Reshaping a nanobody against an addiction module antitoxin

We start with a nanobody that lies across the helices and an adjoining loop of an addiction module antitoxin from Pseudomonadota.

Here is the target: MNEPLLDYDPASALRDPQAIALFMADAFETGDAGYIAKALGVVARAKGMTELAHETGLSREQLYRSFSEKGNPTLKTLLAVMRALGLDMTARVHGAS

And here is the starting binder: QVQLQESGGGLVQAGGSLRLSCAASGTEEQFALMGWYRQAPGKEREFVAAINNKKKAGYADSVKGRFTISRDNAKNTVYLQMNSLKPEDTAVYYCAVLDILGEPPGHADYWGQGTQVTVSS

Here is the predicted structure of the unmutated complex.
């Protein structure tokens, strides 16, 4: 019997940088703040909340609350977490063909 | 509950081809990410390929140009076409899918049991 899935899994699909970028690209394209926050929460759990808390200076509780569908992280918090996850923020024209 | 079933593995000569399939059941939701990972004996599980809901794909350098990932969202199925196979591609190949669950929010990795691919010289 395999062990149950945990909040952190070293073999998680979201540990590879390309998988993380592909996952987050879909979330950002929605333009939905709650969905984006939730998606970042999923990536953060895959990386490890304790490690991410250390890298960002945020508590684990703050990370869990900020990066849920009901969360509303500040821009500063969002950017700190994205940097710790190895993600860059950029822009392109909305609705571009 | 989500269940993943891989198929299409087997024994093949170097230079040959195989197509892996992984069908997800137990949910109507489409997965944000579907992908393939592999683990050779004595090595860590490694990324092979992934494809997002908009069908953008990414590949490990070692398989780029030889492997193609695709997905059928209506069937909740991901495919891996493996061409020009080499002995170093020998591994157990695992299907993985990721979704964003509702309450409570959480990590939602689902993994298949794996399918053996053996490439002989």
């Amino acid at each position: 019997m395999n062990e149950p899935l945990l909040d952190y899994d070293p073999a998680s699909a979201l540990r590879d940088p390309q998988a993380i970028a592909l996952f987050m690209a879909d979330a950002f394209e929605t333009g939905d703040a709650g969905y984006i926050a939730k998606a970042l929460g999923v990536v953060a759990r895959a990386k490890g909340m304790t490690e991410l808390a250390h890298e960002t200076g945020l508590s684990r509780e703050q990370l869990y609350r900020s990066f849920s569908e009901k969360g509303n992280p500040t821009l500063k918090t969002l950017l700190a977490v994205m940097r710790a996850l190895g993600l860059d923020m950029t822009a392109r024209v909305h609705g571009a063909s | 509950q989500v269940q993943l079933q891989e198929s299409g593995g087997g024994l093949v000569q170097a230079g040959g081809s195989l197509r892996l399939s992984c069908a997800a059941s137990g949910t109507e939701e489409q997965f944000a990410l579907m992908g393939w990972y592999r683990q050779a004996p004595g090595k860590e599980r490694e990324f092979v390929a992934a494809i997002n809901n908009k069908k953008k794909a990414g590949y490990a350098d070692s398989v780029k140009g030889r492997f193609t990932i695709s997905r059928d969202n209506a069937k909740n199925t991901v495919y891996l076409q493996m061409n020009s196979l080499k002995p170093e591609d020998t591994a157990v190949y695992y299907c993985a899918v990721l979704d964003i669950l509702g309450e409570p929010p959480g990590h939602a990795d689902y993994w298949g049991q794996g399918t053996q691919v053996t490439v002989s010289s």

Numbering runs sequentially along each chain, without an antibody scheme. The binder's CDR1 rests on target Ala19, Leu22 and Phe23, while CDR2 makes polar contacts with target Asp26 and Glu29. CDR3 covers a patch including target Leu14, Phe23 and Tyr35, and the framework meets the target loop around Ala13. Every structure and binding outcome here is predicted, and nothing is measured. Each round makes its substitutions in the binder, starting from the best design so far.

1. Pro105Val leaves the modelled interaction about the same. In CDR3, valine settles against target Lys38, which proline only grazes, but binder Ile100 loses contact with target Ala39. Gain and loss may cancel, and we keep proline.

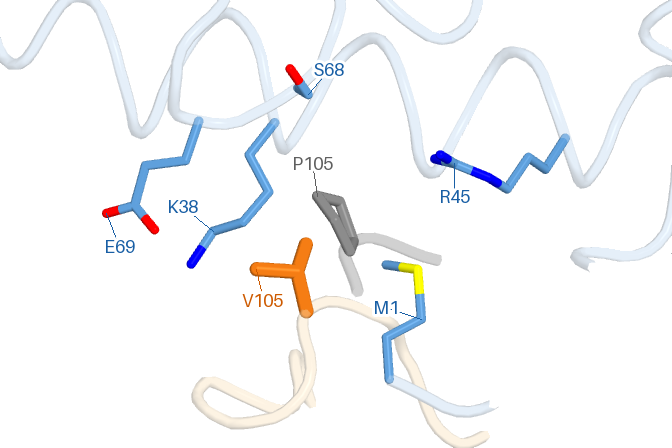
Pro105Val, with the old side chain gray, the new one orange, and target residues including Lys38, Arg45 and Ser68 blue. Only one of the repeated predictions is pictured each time, with dashes for its possible hydrogen bonds; a bond that most other predictions lack is treated as absent in the text.

2. Ile51Leu + Gly106Ser makes no clear difference to the calculation and is set aside. Both positions are peripheral, in CDR2 near target Leu22 and in CDR3 near target Val42, and neither gains a firm contact. Elsewhere, contacts with target Gln18 and Ala39 lapse without apparent cost.

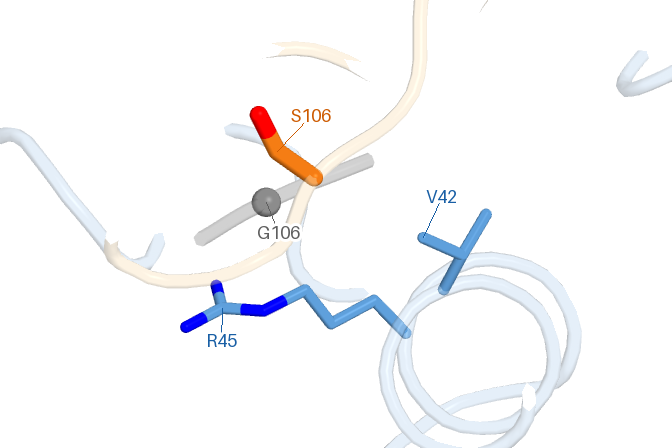
Gly106Ser beside target Val42 and Arg45.

3. Ile51Leu + Asn52His + Ala57Arg + Ile100Leu is expected to hurt, so we drop it. The original Asn52 hydrogen-bonds to target Asp26 and the Leu22 backbone, while binder Ile100 lies among target Phe23, Tyr35, Lys38 and Ala39. Disturbing either could matter, but the variant cannot be placed reliably, and no single substitution can be blamed.

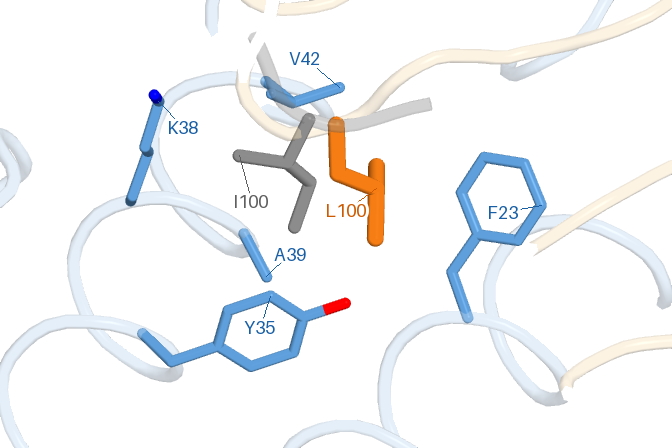
Ile100Leu with target Phe23, Tyr35, Lys38 and Ala39.

4. With Leu33Asn, the modelled interaction gets much weaker. This CDR1 leucine sits against target Ala19 and Leu22, and without it no convincing arrangement emerges. Asparagine is similar in size, so the likely trouble is a polar amide facing a nonpolar helix surface. Leucine stays.

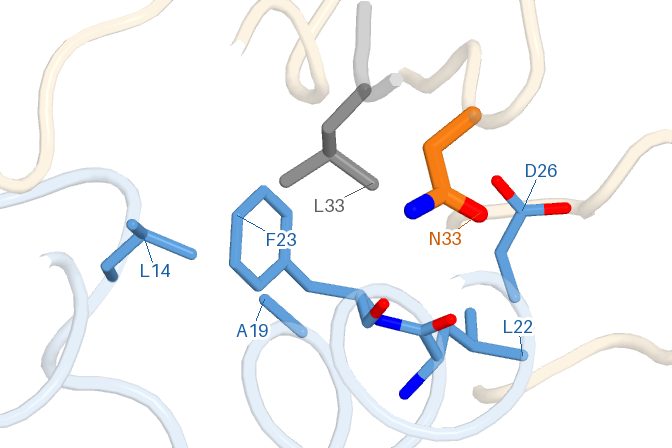
Leu33Asn with target Ala19, Leu22 and Phe23.

5. Leu33Glu is strongly disfavored by the calculation, and we discard it. Again the binder's placement becomes uncertain. Burying a charge against target Ala19 and Leu22 would mean stripping away its water with nothing to compensate, which supports a need for a hydrophobic side chain here.

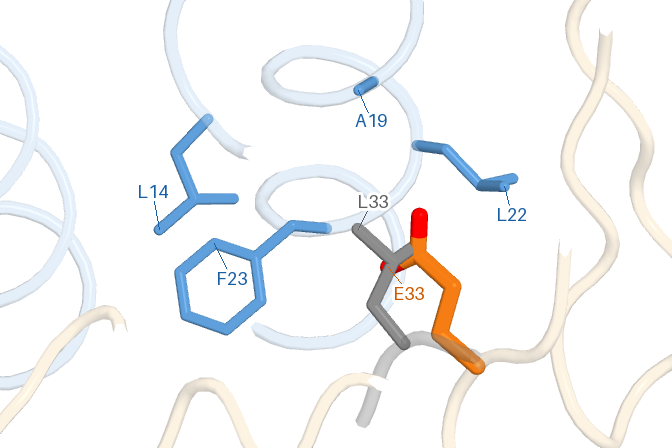
Leu33Glu with target Leu14, Ala19, Leu22 and Phe23.

6. Leu33Met + His107Asn comes out about level and is not adopted. Methionine keeps the contact with target Ala19, though not Leu22, and binder Asn53 loses its backbone hydrogen bond to target Asp26. In CDR3, position 107 gives up only glancing contacts. Methionine is plausibly tolerated because it is still nonpolar.

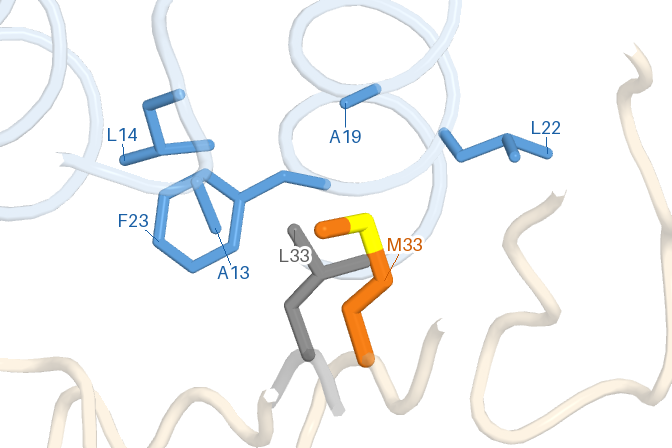
Leu33Met with target Ala19, Leu22 and Phe23.

7. Ile100Tyr is favored by the calculation and joins the best design so far. Of isoleucine's target neighbors, this CDR3 tyrosine retains Tyr35, and it adds a hydrogen bond to the target Ala27 backbone. Framework Trp111 also gains one to the target Ala11 backbone. A longer side chain with a polar tip seems to repay the lost packing.

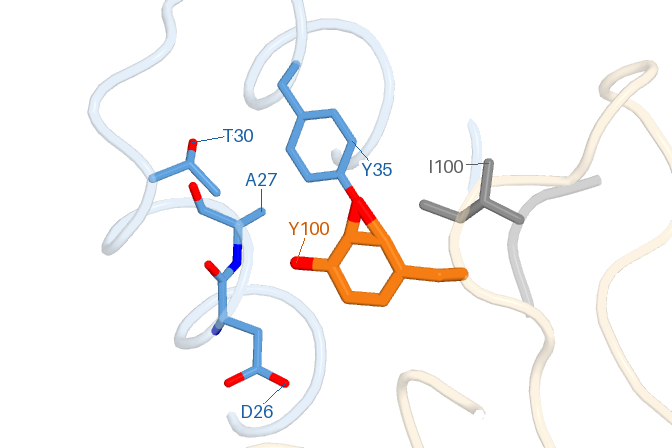
Ile100Tyr with target Ala27, Thr30 and Tyr35, the old binder laid onto the new pose.

8. Asn52Leu + Asn53Ser + Leu98Phe + Gly102Glu is expected to hurt badly and goes no further. With no trustworthy structure, we can only reason from the old contacts. Leucine cannot reproduce Asn52's side-chain hydrogen bonds in CDR2, and phenylalanine may crowd the place where CDR3's Leu98 meets target Leu14 and Phe23.

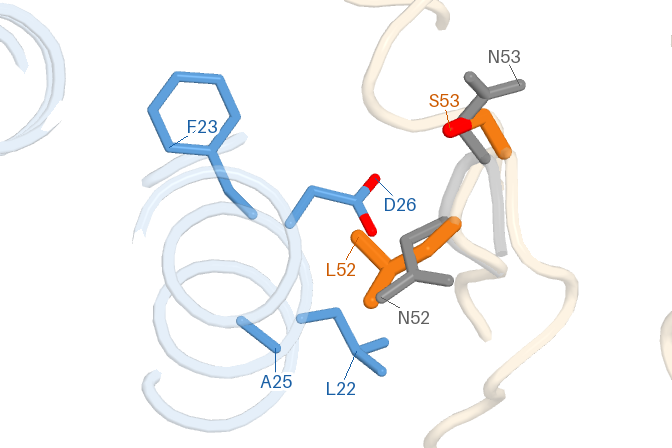
Asn52Leu + Asn53Ser near target Leu22 and Asp26, the variant laid onto the earlier pose.

9. Leu33Gln + Ala50Ser + Tyr59Leu + Leu98Arg makes the modelled interaction far weaker, and we leave it behind. The binder finds no well-defined position. Leucines facing nonpolar target surface become polar or charged, which fits what we saw at position 33, although this round isolates no cause.

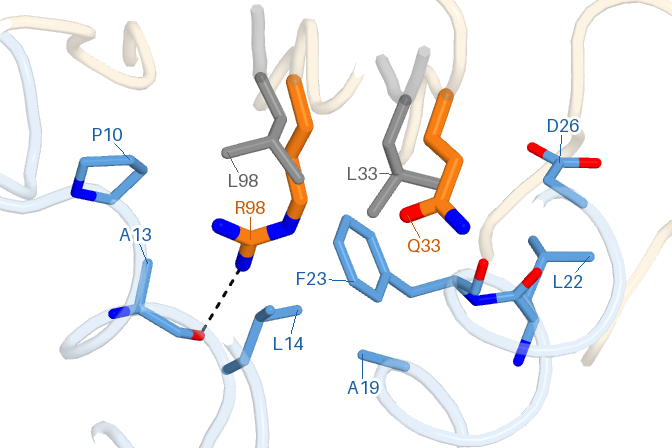
Leu33Gln + Leu98Arg with target Leu14, Ala19, Leu22 and Phe23.

10. For Asn53Thr + Tyr59Arg + Leu98His + Ala108Tyr, the prediction is essentially unchanged. Thr53 adds a hydrogen bond to target Asp26, and Arg59 preserves its backbone bond to target Gln18. His98 still meets target Leu14 and Phe23 and adds Val42, while Tyr108 reaches target Val42 and Arg45. Extra contacts, then, need not bring a predicted gain, and the set is not kept.

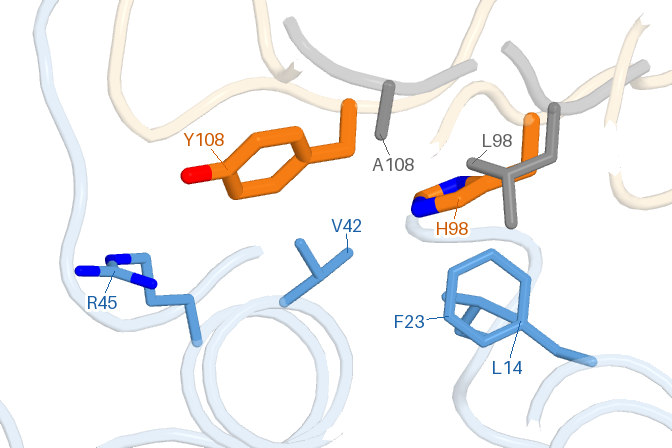
Leu98His + Ala108Tyr with target Leu14, Phe23, Val42 and Arg45.

11. Lys54Leu + Gly58Phe + Tyr59Leu + Leu101Phe is heavily disfavored, so we pass it over. The complex is too uncertain to read. Beforehand, Gly58 skirts target Gln18 and Leu22, and CDR3's Leu101 fits against target Tyr35, Lys38 and Ala39. A bulky ring at either position may not fit.

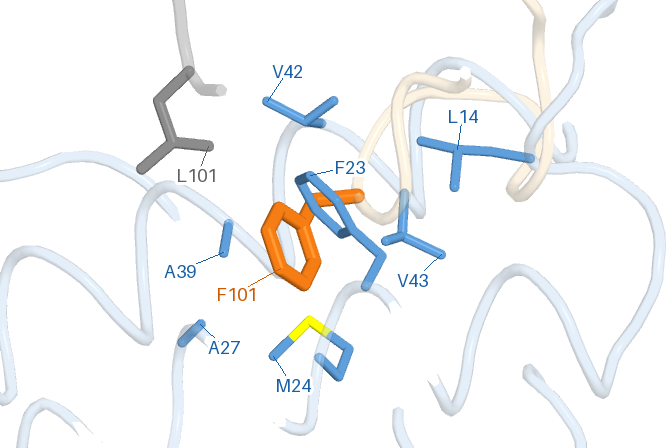
Leu101Phe near target Phe23, Ala39 and Val42, the variant laid onto the earlier pose.

12. Asp109Tyr weakens the modelled interaction. This CDR3 aspartate contacts target Ser12 and hydrogen-bonds to the Ala13 backbone, despite the like charge of nearby target Asp9. Tyrosine leans on target Pro10 and Ala11 instead, the binder shifts, and its Trp111 loses the bond to Ala11. Those loop hydrogen bonds appear to outweigh the repulsion, and aspartate stays.

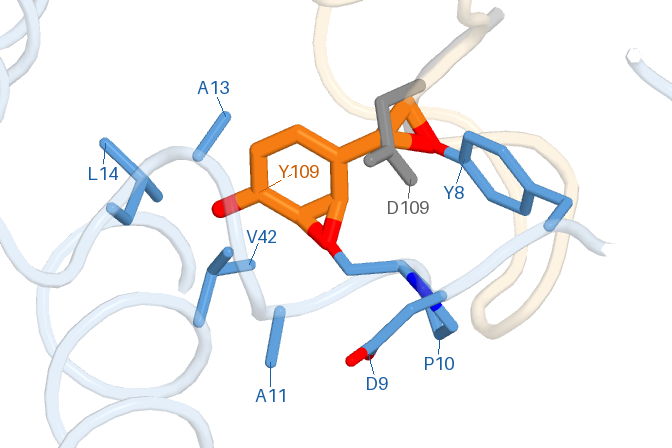
Asp109Tyr with target Asp9, Pro10, Ala11 and Ala13.

13. Asn53Ala + Gly58Leu + Leu98Val + Asp109Ala is expected to hurt severely and is discarded. No dependable placement results. Alanine lacks the carboxylate that Asp109 offers the target loop, and valine may fall short of target Leu14 and Phe23, but we cannot separate these effects from those in CDR2.

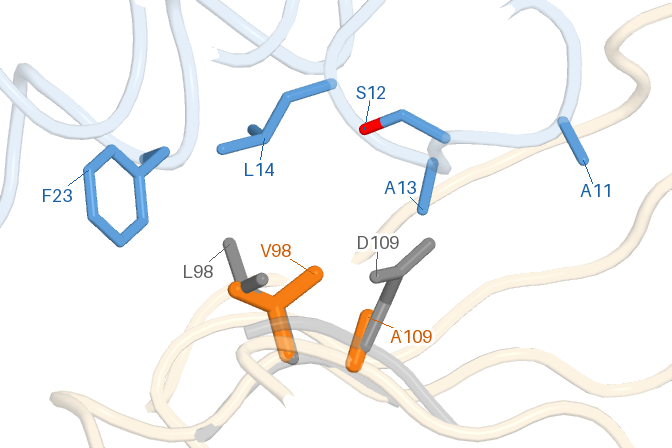
Asp109Ala + Leu98Val near target Ser12, Ala13, Leu14 and Phe23, the variant laid onto the earlier pose.

14. With Asn52Ser + Ala57Thr, the modelled interaction gets stronger, and both carry forward. Serine keeps the hydrogen bond to target Asp26 but gives up the one to Leu22, which position 57 still only brushes. Binder Lys54 gains a backbone bond to Asp26, and binder Lys56 moves from target Leu22 to Ala25. Perhaps the smaller serine lets CDR2 reseat on the helix, though the credit belongs to the pair.

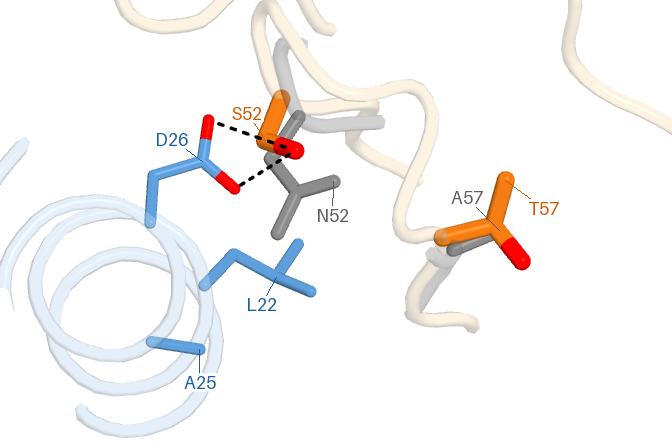
Asn52Ser + Ala57Thr with target Leu22, Ala25 and Asp26.

15. Phe31Thr is disfavored by the calculation, leaving the best design so far unchanged. Neither side chain at this CDR1 position holds a target contact, so direct contacts do not explain the result. Elsewhere, binder Tyr100 loses a hydrogen bond to target Tyr35, and binder Asp109 trades target Pro10 for Ser12.

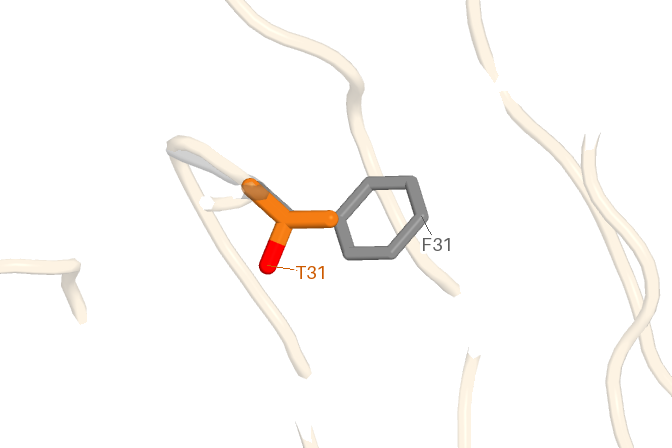
Phe31Thr, with no target residue close enough to draw.

16. Phe31Thr + Asn53Ala + Lys54Leu + His107Val is expected to help, and we keep the whole set. Ala53 and Leu54 retain their bonds to target Asp26, which run through the binder's backbone. Leu54 replaces a salt bridge to target Glu29 with packing, and Val107 gains a nonpolar contact with target Phe23. The binder shifts, bringing its Pro104 and Pro105 onto target Tyr35 while its Leu98 leaves Phe23. Since Phe31Thr alone is disfavored, the gain probably depends on the other substitutions.

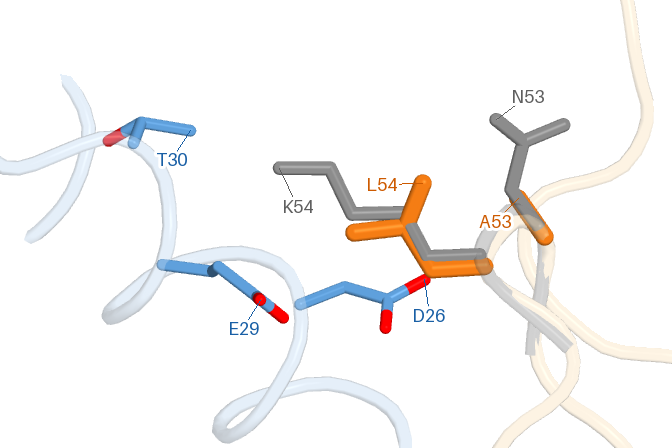
Lys54Leu + Asn53Ala with target Asp26, Glu29 and Thr30.

17. Gly102Val + Glu103Asp gives a weaker modelled interaction and is not retained. Neither new residue engages the target, yet binder Pro104 and Pro105 come away from target Tyr35, and Pro105 from target Lys38. Replacing a flexible glycine may reshape CDR3, and Val107's new contact with target Val42 evidently does not compensate.

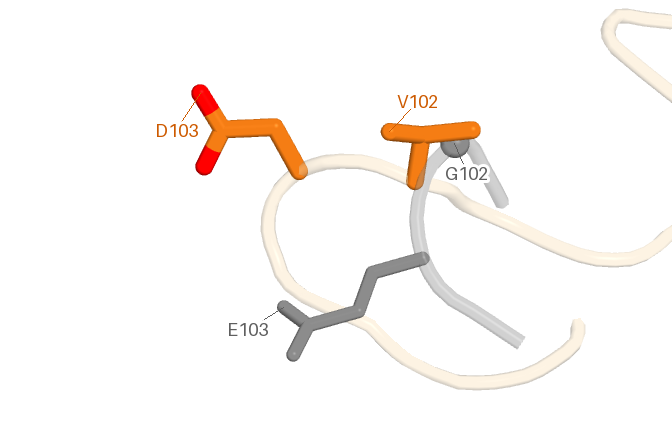
Glu103Asp + Gly102Val, the old binder laid onto the new pose, with no target residue close enough to draw.

The best design overall comes from round 16 and carries Phe31Thr + Asn52Ser + Asn53Ala + Lys54Leu + Ala57Thr + Ile100Tyr + His107Val. The calculation favors it greatly over the start, with moderate confidence in its interface.

Here is its sequence: QVQLQESGGGLVQAGGSLRLSCAASGTEEQTALMGWYRQAPGKEREFVAAISALKKTGYADSVKGRFTISRDNAKNTVYLQMNSLKPEDTAVYYCAVLDYLGEPPGVADYWGQGTQVTVSS

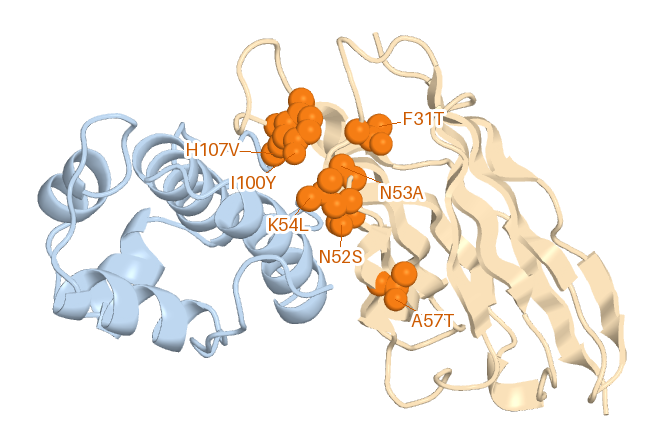
The final complex, with the target pale blue, the binder pale orange, and side chains that differ from the start as orange spheres.

So what does this target want? The predictions favor a hydrophobic side chain at binder position 33, against target Ala19 and Leu22. They favor a CDR2 that holds target Asp26 through a small polar residue at 52 and the backbone of 53 and 54, whose side chains can vary. Along the target loop, they favor Asp109 over tyrosine, alongside framework Tyr37 and Trp111.

In CDR3, the favored arrangement is nonpolar, with Leu98 on target Leu14, Val107 on target Phe23, and Pro104 and Pro105 on target Tyr35. Tyr100 is favored when introduced, though it has no steady contact in the final complex. The clearest thing to avoid is a polar or charged residue at 33. More tentatively, because they come only in combinations, the predictions also argue against bulk at 52 or 58 and against replacing Gly102.